The binder covers a surface of bacterial 7,8-dihydroneopterin aldolase made of helices, strands and loops, where an exposed tryptophan lies among many charged side chains.

Target sequence: MIIRIEDLKLRTIVGIYEWEKENKQDIVINVEIEFDGTKAIETDDIADTIDYKSITKKIITMVEESEFNLIERIAGEAIKIIMENEKVEKASVRVDKPGALRFTDSVSVTQTETR

Starting design, an 88-residue minibinder: MSKEEKLKELEKEKKEMAKQEYKLAEKVAKILKKLGVDVSPNGPLAYFAEEFKGSKEFMAALKELYKFKEEAHAYVRKQYKKILGDDV

Predicted starting complex, target first:
Amino acid sequence: MIIRIEDLKLRTIVGIYEWEKENKQDIVINVEIEFDGTKAIETDDIADTIDYKSITKKIITMVEESEFNLIERIAGEAIKIIMENEKVEKASVRVDKPGALRFTDSVSVTQTETR
Amino acid sequence: MSKEEKLKELEKEKKEMAKQEYKLAEKVAKILKKLGVDVSPNGPLAYFAEEFKGSKEFMAALKELYKFKEEAHAYVRKQYKKILGDDV
């Protein structure tokens, strides 16, 4: 079973340039979480699924309290947060930096981890 | 006012803030055009911050836009927390 967190839009300090160190910019995070949903289907019990609201709050806090140089680092920290939940079998995190380059809509990185 | 009505009102406020943001972005884009760069108000305006950091007019306009972006973001997050008890 797959849970997707679509287009989580946040503002943070990220980048190496002077403007980027002094001013927050937009990033967009997309998460895909794979887990065994069999029990959740049978029980209809929140205890048997992934608490995606809790994961989302932790990712928001991590991003908004961070001042990283690289979006790769944001992706790595986000995947660590997700993988703390033992029910997660596989996770994928894409971090987009819109407006980072001329003539593109975005530049992005994707980190994937399998348990 | 119900949660649903408050959320609808917030969506109207977000649209008005988007219009104001675009006006500030247009100001930056006009200054960049004077500096020889043709870029849309929706384009990567801060991309030019390093190149034109010596232009007081450009840097002031870009800072005004980015200040508004932060204020608008903070306002929206605060309103969601008030209406829903949580902003996620």

All structures and outcomes here are computed rather than measured, with each effect found by comparing predicted interfaces.

## Round 1

Q: Is the binder with Phe48Met and Asp86Tyr predicted to bind more weakly than the starting design, or more strongly?

A: Much more weakly, by prediction. In the binder's second helix, Phe48 rests against target Arg102, which methionine only grazes. Asp86, in the binder's tail, forms salt bridges with target Lys53 and Lys57 that neutral tyrosine cannot keep. Neighbouring contacts shift too, and neither change can be blamed alone.

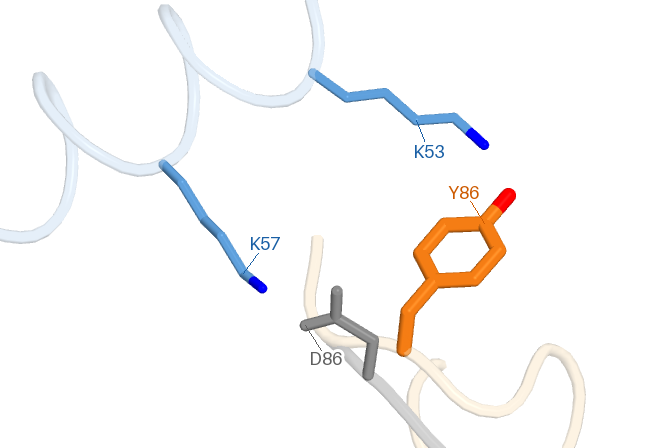
Asp86Tyr near target Lys53 and Lys57, with the old side chain gray, the new one orange and target residues blue. The close-ups each come from a single predicted structure, whose polar contacts are dashed; some don't hold up in repeat predictions, and the text doesn't count them.

## Round 2

Q: Could you tell me how Tyr47Phe with Asp86Ser is likely to affect the interaction?

A: It is predicted to hurt. Tyr47, in the second helix, lies against target Leu101 and Arg102; without its hydroxyl, the ring keeps only Arg102. Ser86, short and uncharged, gives up the tail's salt bridges. Either loss could be responsible.

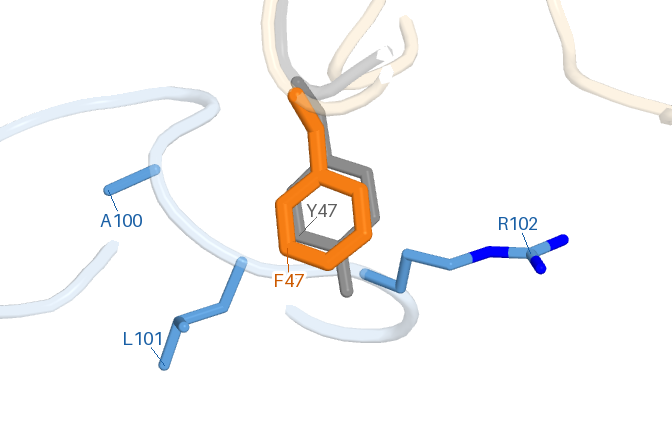
Tyr47Phe beside target Ala100, Leu101 and Arg102.

## Round 3

Q: Which way does predicted affinity move with the binder's Lys53Leu?

A: Sharply downward. This loop position only brushes target Glu18 with either side chain, so direct contacts explain little. The lysine's positive charge may offset the repulsion between Glu18 and binder Glu50, which no longer sit close together in the variant.

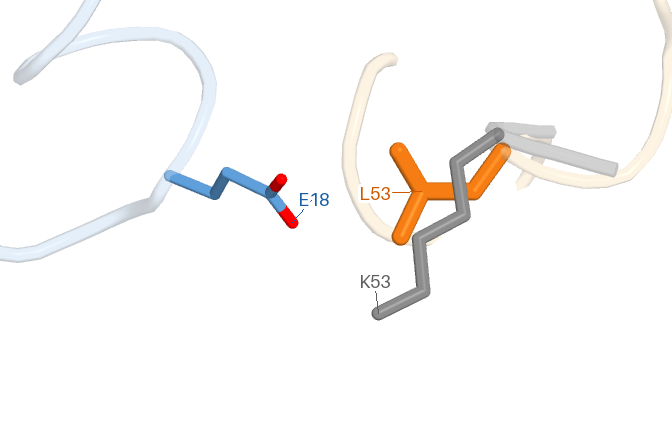
Binder Lys53Leu near target Glu18.

## Round 4

Q: Before I order Lys63Arg with Glu70Ser, what is the forecast for binding?

A: It is expected to suffer badly. Both positions are in the third helix. Arg63 still leans on target Trp19 but loses the lysine's hydrogen bond to target Asn23. Glu70 touches target Arg11 and Lys24 and forms a salt bridge with Arg11, whereas serine offers just a hydrogen bond to Arg11. Binder Asp86 also loses its salt bridges, so the cost has several possible sources.

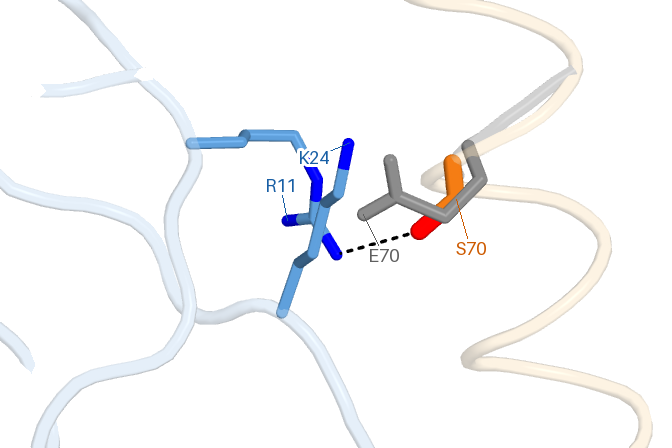
Glu70Ser near target Arg11 and Lys24.

## Round 5

Q: Would the Lys33Ala variant be expected to bind more weakly than the best design so far, or more strongly?

A: Probably neither; the predictions are roughly equal. Position 33, in the first helix, makes no lasting contact with the target as lysine or alanine. The starting design stays in place.

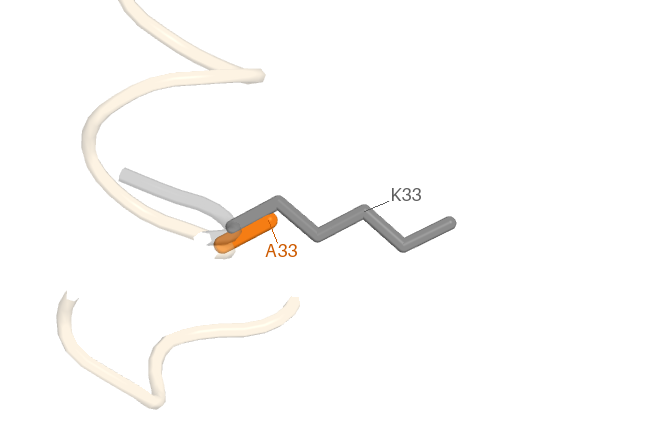
Lys33Ala, with no target residue close enough to draw.

## Round 6

Q: Could you tell me what Leu62Phe with Val88Gln is likely to do to the interaction?

A: It is expected to do severe harm. Leu62, in the third helix, sits against target Trp19. The terminal Val88 lies on target Thr56 and Lys57, its backbone hydrogen-bonded to target Lys53. The variant cannot be placed reliably, so crowding by phenylalanine and poorer packing by polar glutamine are only guesses.

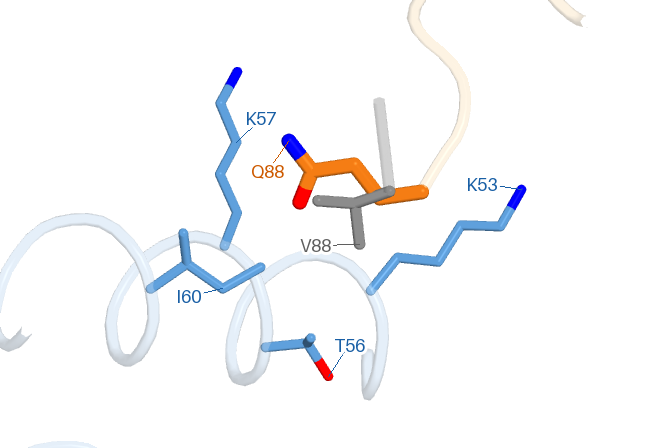
Val88Gln near target Lys53, Thr56, Lys57 and Ile60.

## Round 7

Q: In which direction does Glu70Leu move the computed affinity?

A: Far downward. Leucine puts a hydrocarbon where the third helix's glutamate pairs with target Arg11, and no dependable binding mode emerges. With nothing else changed, this suggests that position 70 needs a side chain able to engage arginine's charged group.

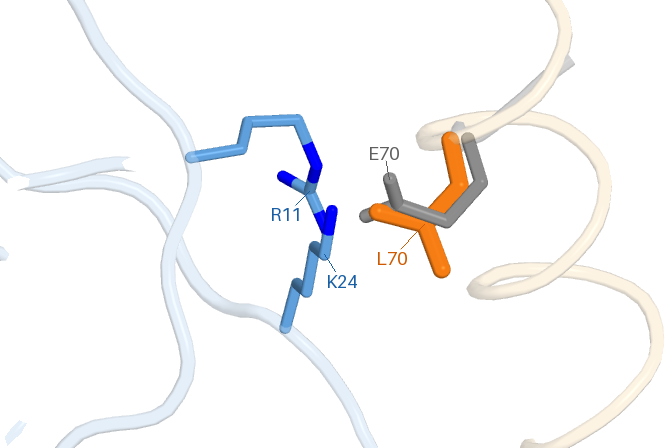
Glu70Leu, with the variant laid onto the earlier design's pose, near target Arg11 and Lys24.

## Round 8

Q: Before I order Ala49Met with Arg77Lys, what should I expect for binding?

A: A large predicted loss. Ala49, in the second helix, tucks against target Trp19, while Arg77, in the third, forms a salt bridge with target Glu64. Methionine adds bulk, and lysine keeps the charge with less reach. The variant's placement is too uncertain to show which matters.

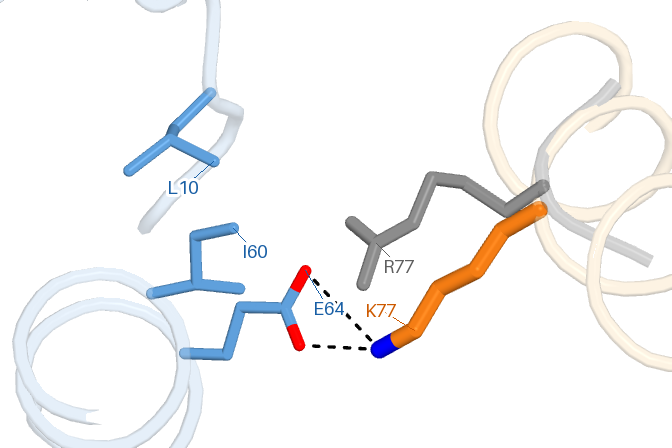
Arg77Lys near target Leu10, Ile60 and Glu64.

## Round 9

Q: Is the variant with Phe48Asn and Ala49Leu predicted to bind more weakly or more strongly?

A: Far more weakly, most likely. These second-helix neighbours normally meet target Arg102 and Trp19, respectively. Asparagine removes the ring that lies against the arginine, and leucine needs more room beside the tryptophan. No trustworthy arrangement of the complex is found, and the effects cannot be separated here.

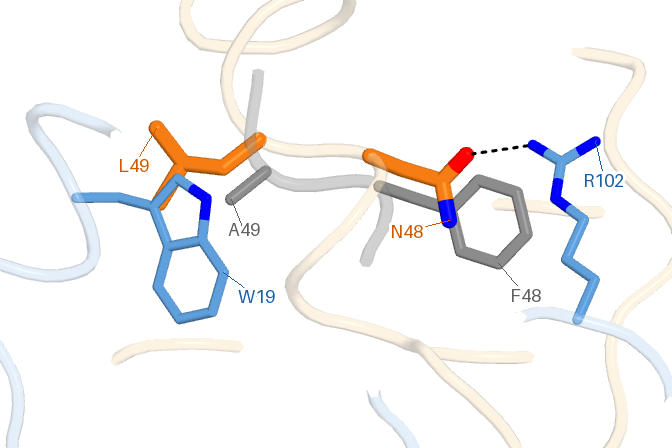
Phe48Asn and Ala49Leu near target Arg102 and Trp19.

## Round 10

Q: Could you tell me how the interaction is likely to fare with Tyr47Phe and Val88Glu?

A: Worse, by prediction. Phe47 again keeps target Arg102 and loses Leu101. An acid might seem suited to the target's lysines, but Glu88 finds no stable contact, and binder Asp86 loses its salt bridges as well. Valine may help seat the tail, though the accompanying change leaves that unproven.

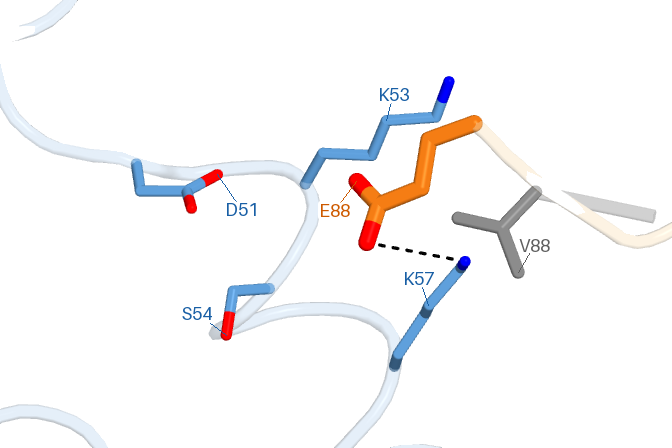
Val88Glu, with the old binder laid onto the new pose, near target Asp51, Lys53, Ser54 and Lys57.

## Round 11

Q: Where does predicted affinity go with Ala49Arg?

A: Steeply down. A long, charged side chain replaces the methyl group touching target Trp19, and the binder has no clear placement. Arginine can stack on tryptophan, but this spot on the second helix seems too tight, as the methionine and leucine variants also suggest.

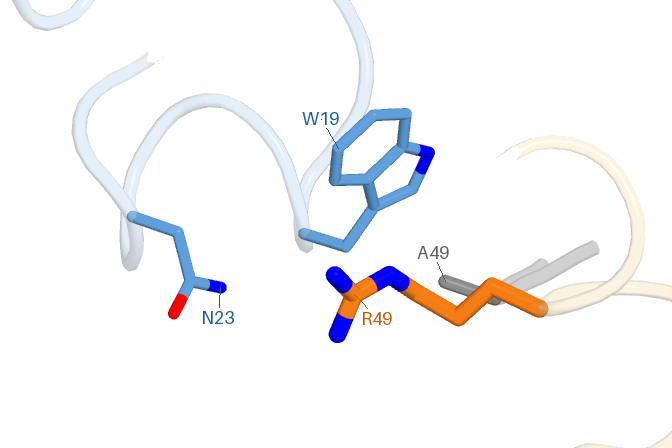
Ala49Arg near target Trp19 and Asn23.

## Round 12

Q: Before Glu70Gln goes on the order sheet, what is predicted for binding?

A: It is expected to weaken. Glutamine has nearly glutamate's shape without its charge. The salt bridge to target Arg11 becomes a hydrogen bond, the packing on Arg11 and Lys24 goes, and binder Asp86 lets go of target Lys57. Polarity appears to be only a partial substitute for charge here.

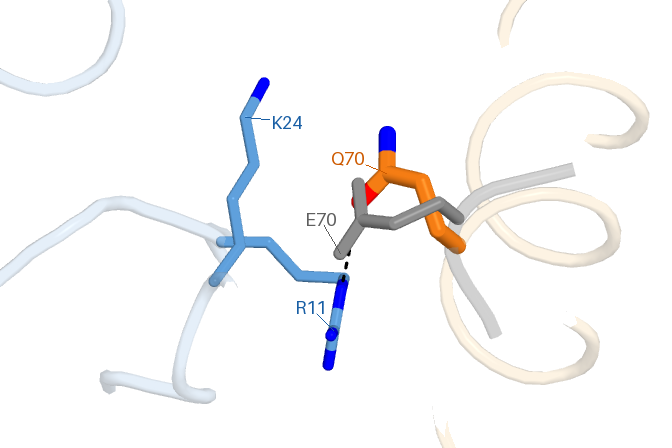
Glu70Gln near target Arg11 and Lys24.

## Round 13

Q: Would the Leu62Lys variant be expected to bind more weakly than the best design so far, or more strongly?

A: Much more weakly, the prediction says. Leucine gives target Trp19 a nonpolar surface on the third helix, and lysine would bring a charge that is costly to bury. That reason is an inference, since the variant settles into no convincing position.

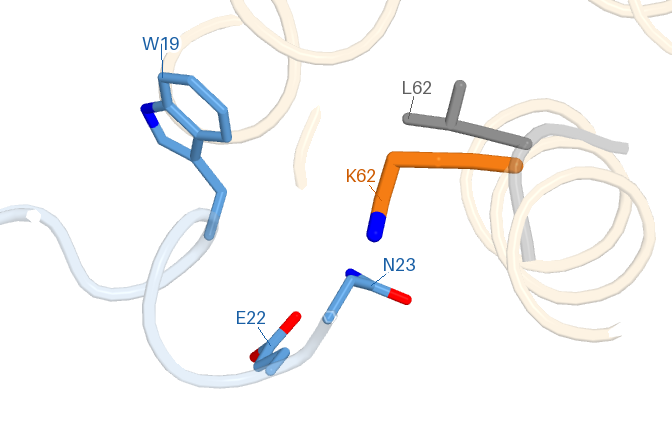
Leu62Lys near target Trp19, Glu22 and Asn23.

## Round 14

Q: Could you tell me what Ala49Leu alone is likely to do to the interaction?

A: It is predicted to hurt a great deal. Even with Phe48 intact, the complex cannot be modelled reliably, so leucine is enough to cause a loss like that in round 9. Every larger residue tried here fares badly, whether nonpolar or charged, which points to limited space against target Trp19.

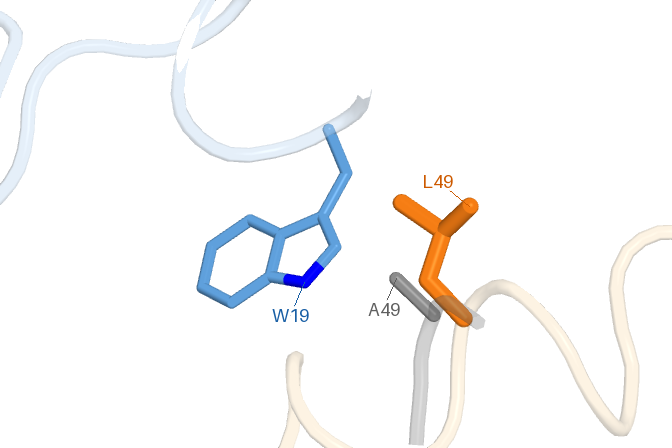
Ala49Leu beside target Trp19.

## Round 15

Q: Which way does the modelled affinity move with His73Phe?

A: Upward. His73, in the third helix, rests on target Arg11. Phenylalanine keeps that contact and also reaches target Leu10. Its larger, less polar ring plausibly covers more of this strand and sheds water more easily. The variant becomes the best design so far, and Phe73 is carried forward.

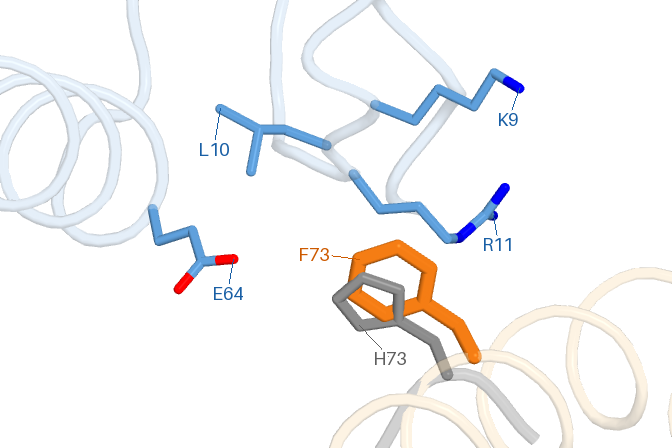
His73Phe near target Lys9, Leu10, Arg11 and Glu64.

## Round 16

Q: Before I order Pro44Ile on the Phe73 design, what is the outlook for binding?

A: A heavy loss is predicted. Pro44, in the loop before the second helix, nestles against target Gly99 and Arg102. With isoleucine, the binder's position becomes uncertain. Proline's compact ring may fit the target loop, or hold the binder's backbone in a useful shape.

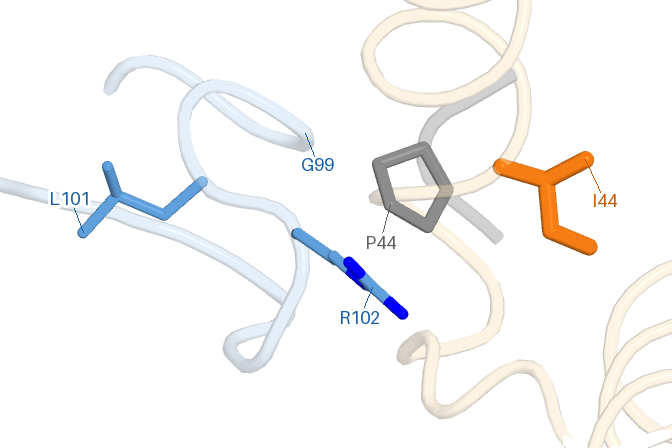
Pro44Ile near target Gly99, Leu101 and Arg102.

## Round 17

Q: Is the Ile31Ala variant predicted to bind more weakly than the Phe73 design, or more strongly?

A: About equally, most likely. Neither side chain at this first-helix position has a persistent contact with the target. A salt bridge appears between binder Lys69 and target Asp26 without an evident benefit, and the change is not kept.

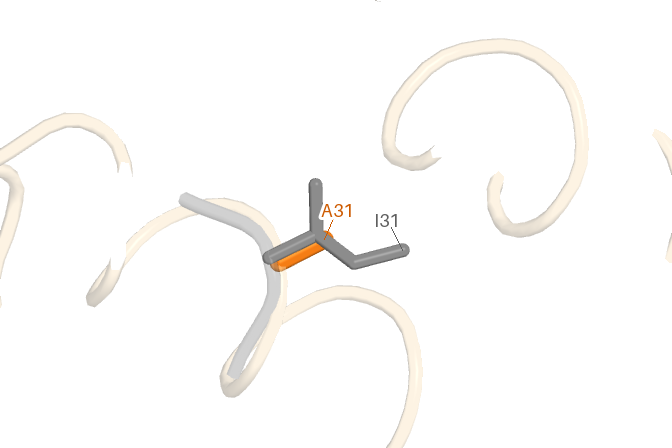
Ile31Ala, with no target residue near enough to show.

## Round 18

Q: Could you tell me how Lys56Pro with Glu70Asp is likely to affect the interaction?

A: It should help, by prediction. Binder position 56, early in the third helix, stays clear of the target, though proline might stiffen the backbone there. The shorter Asp70 gives up packing on target Arg11 and Lys24 but keeps the Arg11 salt bridge, consistent with charge mattering more than length. These contacts do not explain the gain, and neither change can claim it alone. Both are carried forward in the new best design so far.

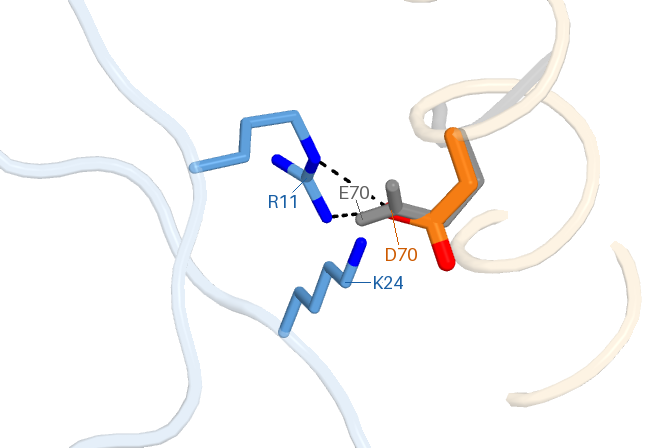
Glu70Asp near target Arg11 and Lys24.

## Round 19

Q: In which direction does Leu62Val move the predicted affinity?

A: Downward. Valine still touches target Trp19, but it is shorter and less comfortable in a helix, and binder Pro44 loses its contact with target Leu101. Alongside the lysine and phenylalanine variants, this suggests that the site prefers a nonpolar group of leucine's size. Leu62 stays.

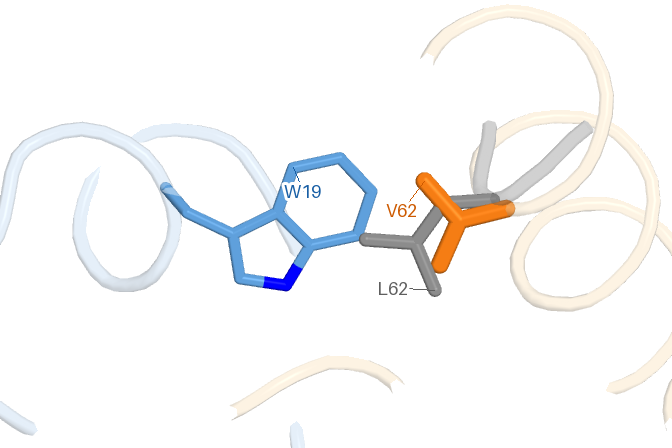
Leu62Val beside target Trp19.

## What the target wants

The best design overall comes from round 18 and carries Lys56Pro, Glu70Asp and His73Phe. It is predicted to bind better than the starting design, and its interface is modelled with confidence.

Final design: MSKEEKLKELEKEKKEMAKQEYKLAEKVAKILKKLGVDVSPNGPLAYFAEEFKGSPEFMAALKELYKFKDEAFAYVRKQYKKILGDDV

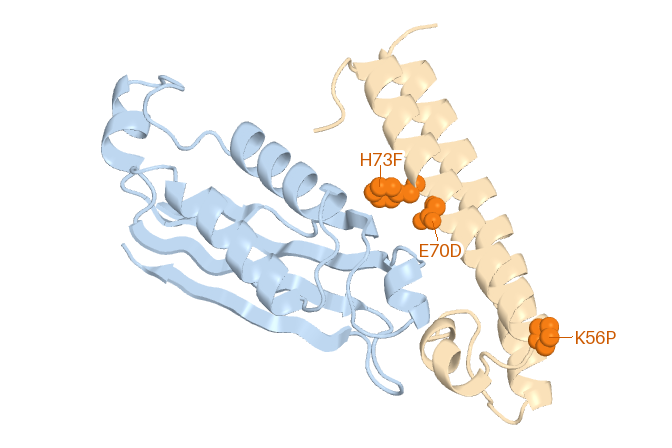
The final complex, with the target pale blue, the binder pale orange and the side chains that differ from the start as orange spheres.

The predictions favor a close fit around target Trp19, supplied by binder Ala46, Ala49, Met59, Leu62, Lys63 and Tyr66. Position 49 does best kept small, and position 62 as leucine. Along the target strand, they favor an acid at binder position 70 to pair with Arg11, and phenylalanine at 73, which in the final design covers Lys9, Leu10 and Arg11.

The target loop holding Gly99, Leu101 and Arg102 is met by the rings of binder Pro44, Tyr47 and Phe48. Binder Lys53 ends up in a salt bridge with target Glu18, Arg77 with target Glu64, and Asp86 with target Lys53, while Val88 lies along that target helix. The predictions favor keeping all of these, although among them only Pro44 and binder Lys53 are changed in isolation.

They argue against bulk at binder position 49, charge or a shorter side chain at 62, and removing the charge at 53 or 70. Alanine at 31 or 33, away from the interface, makes little predicted difference.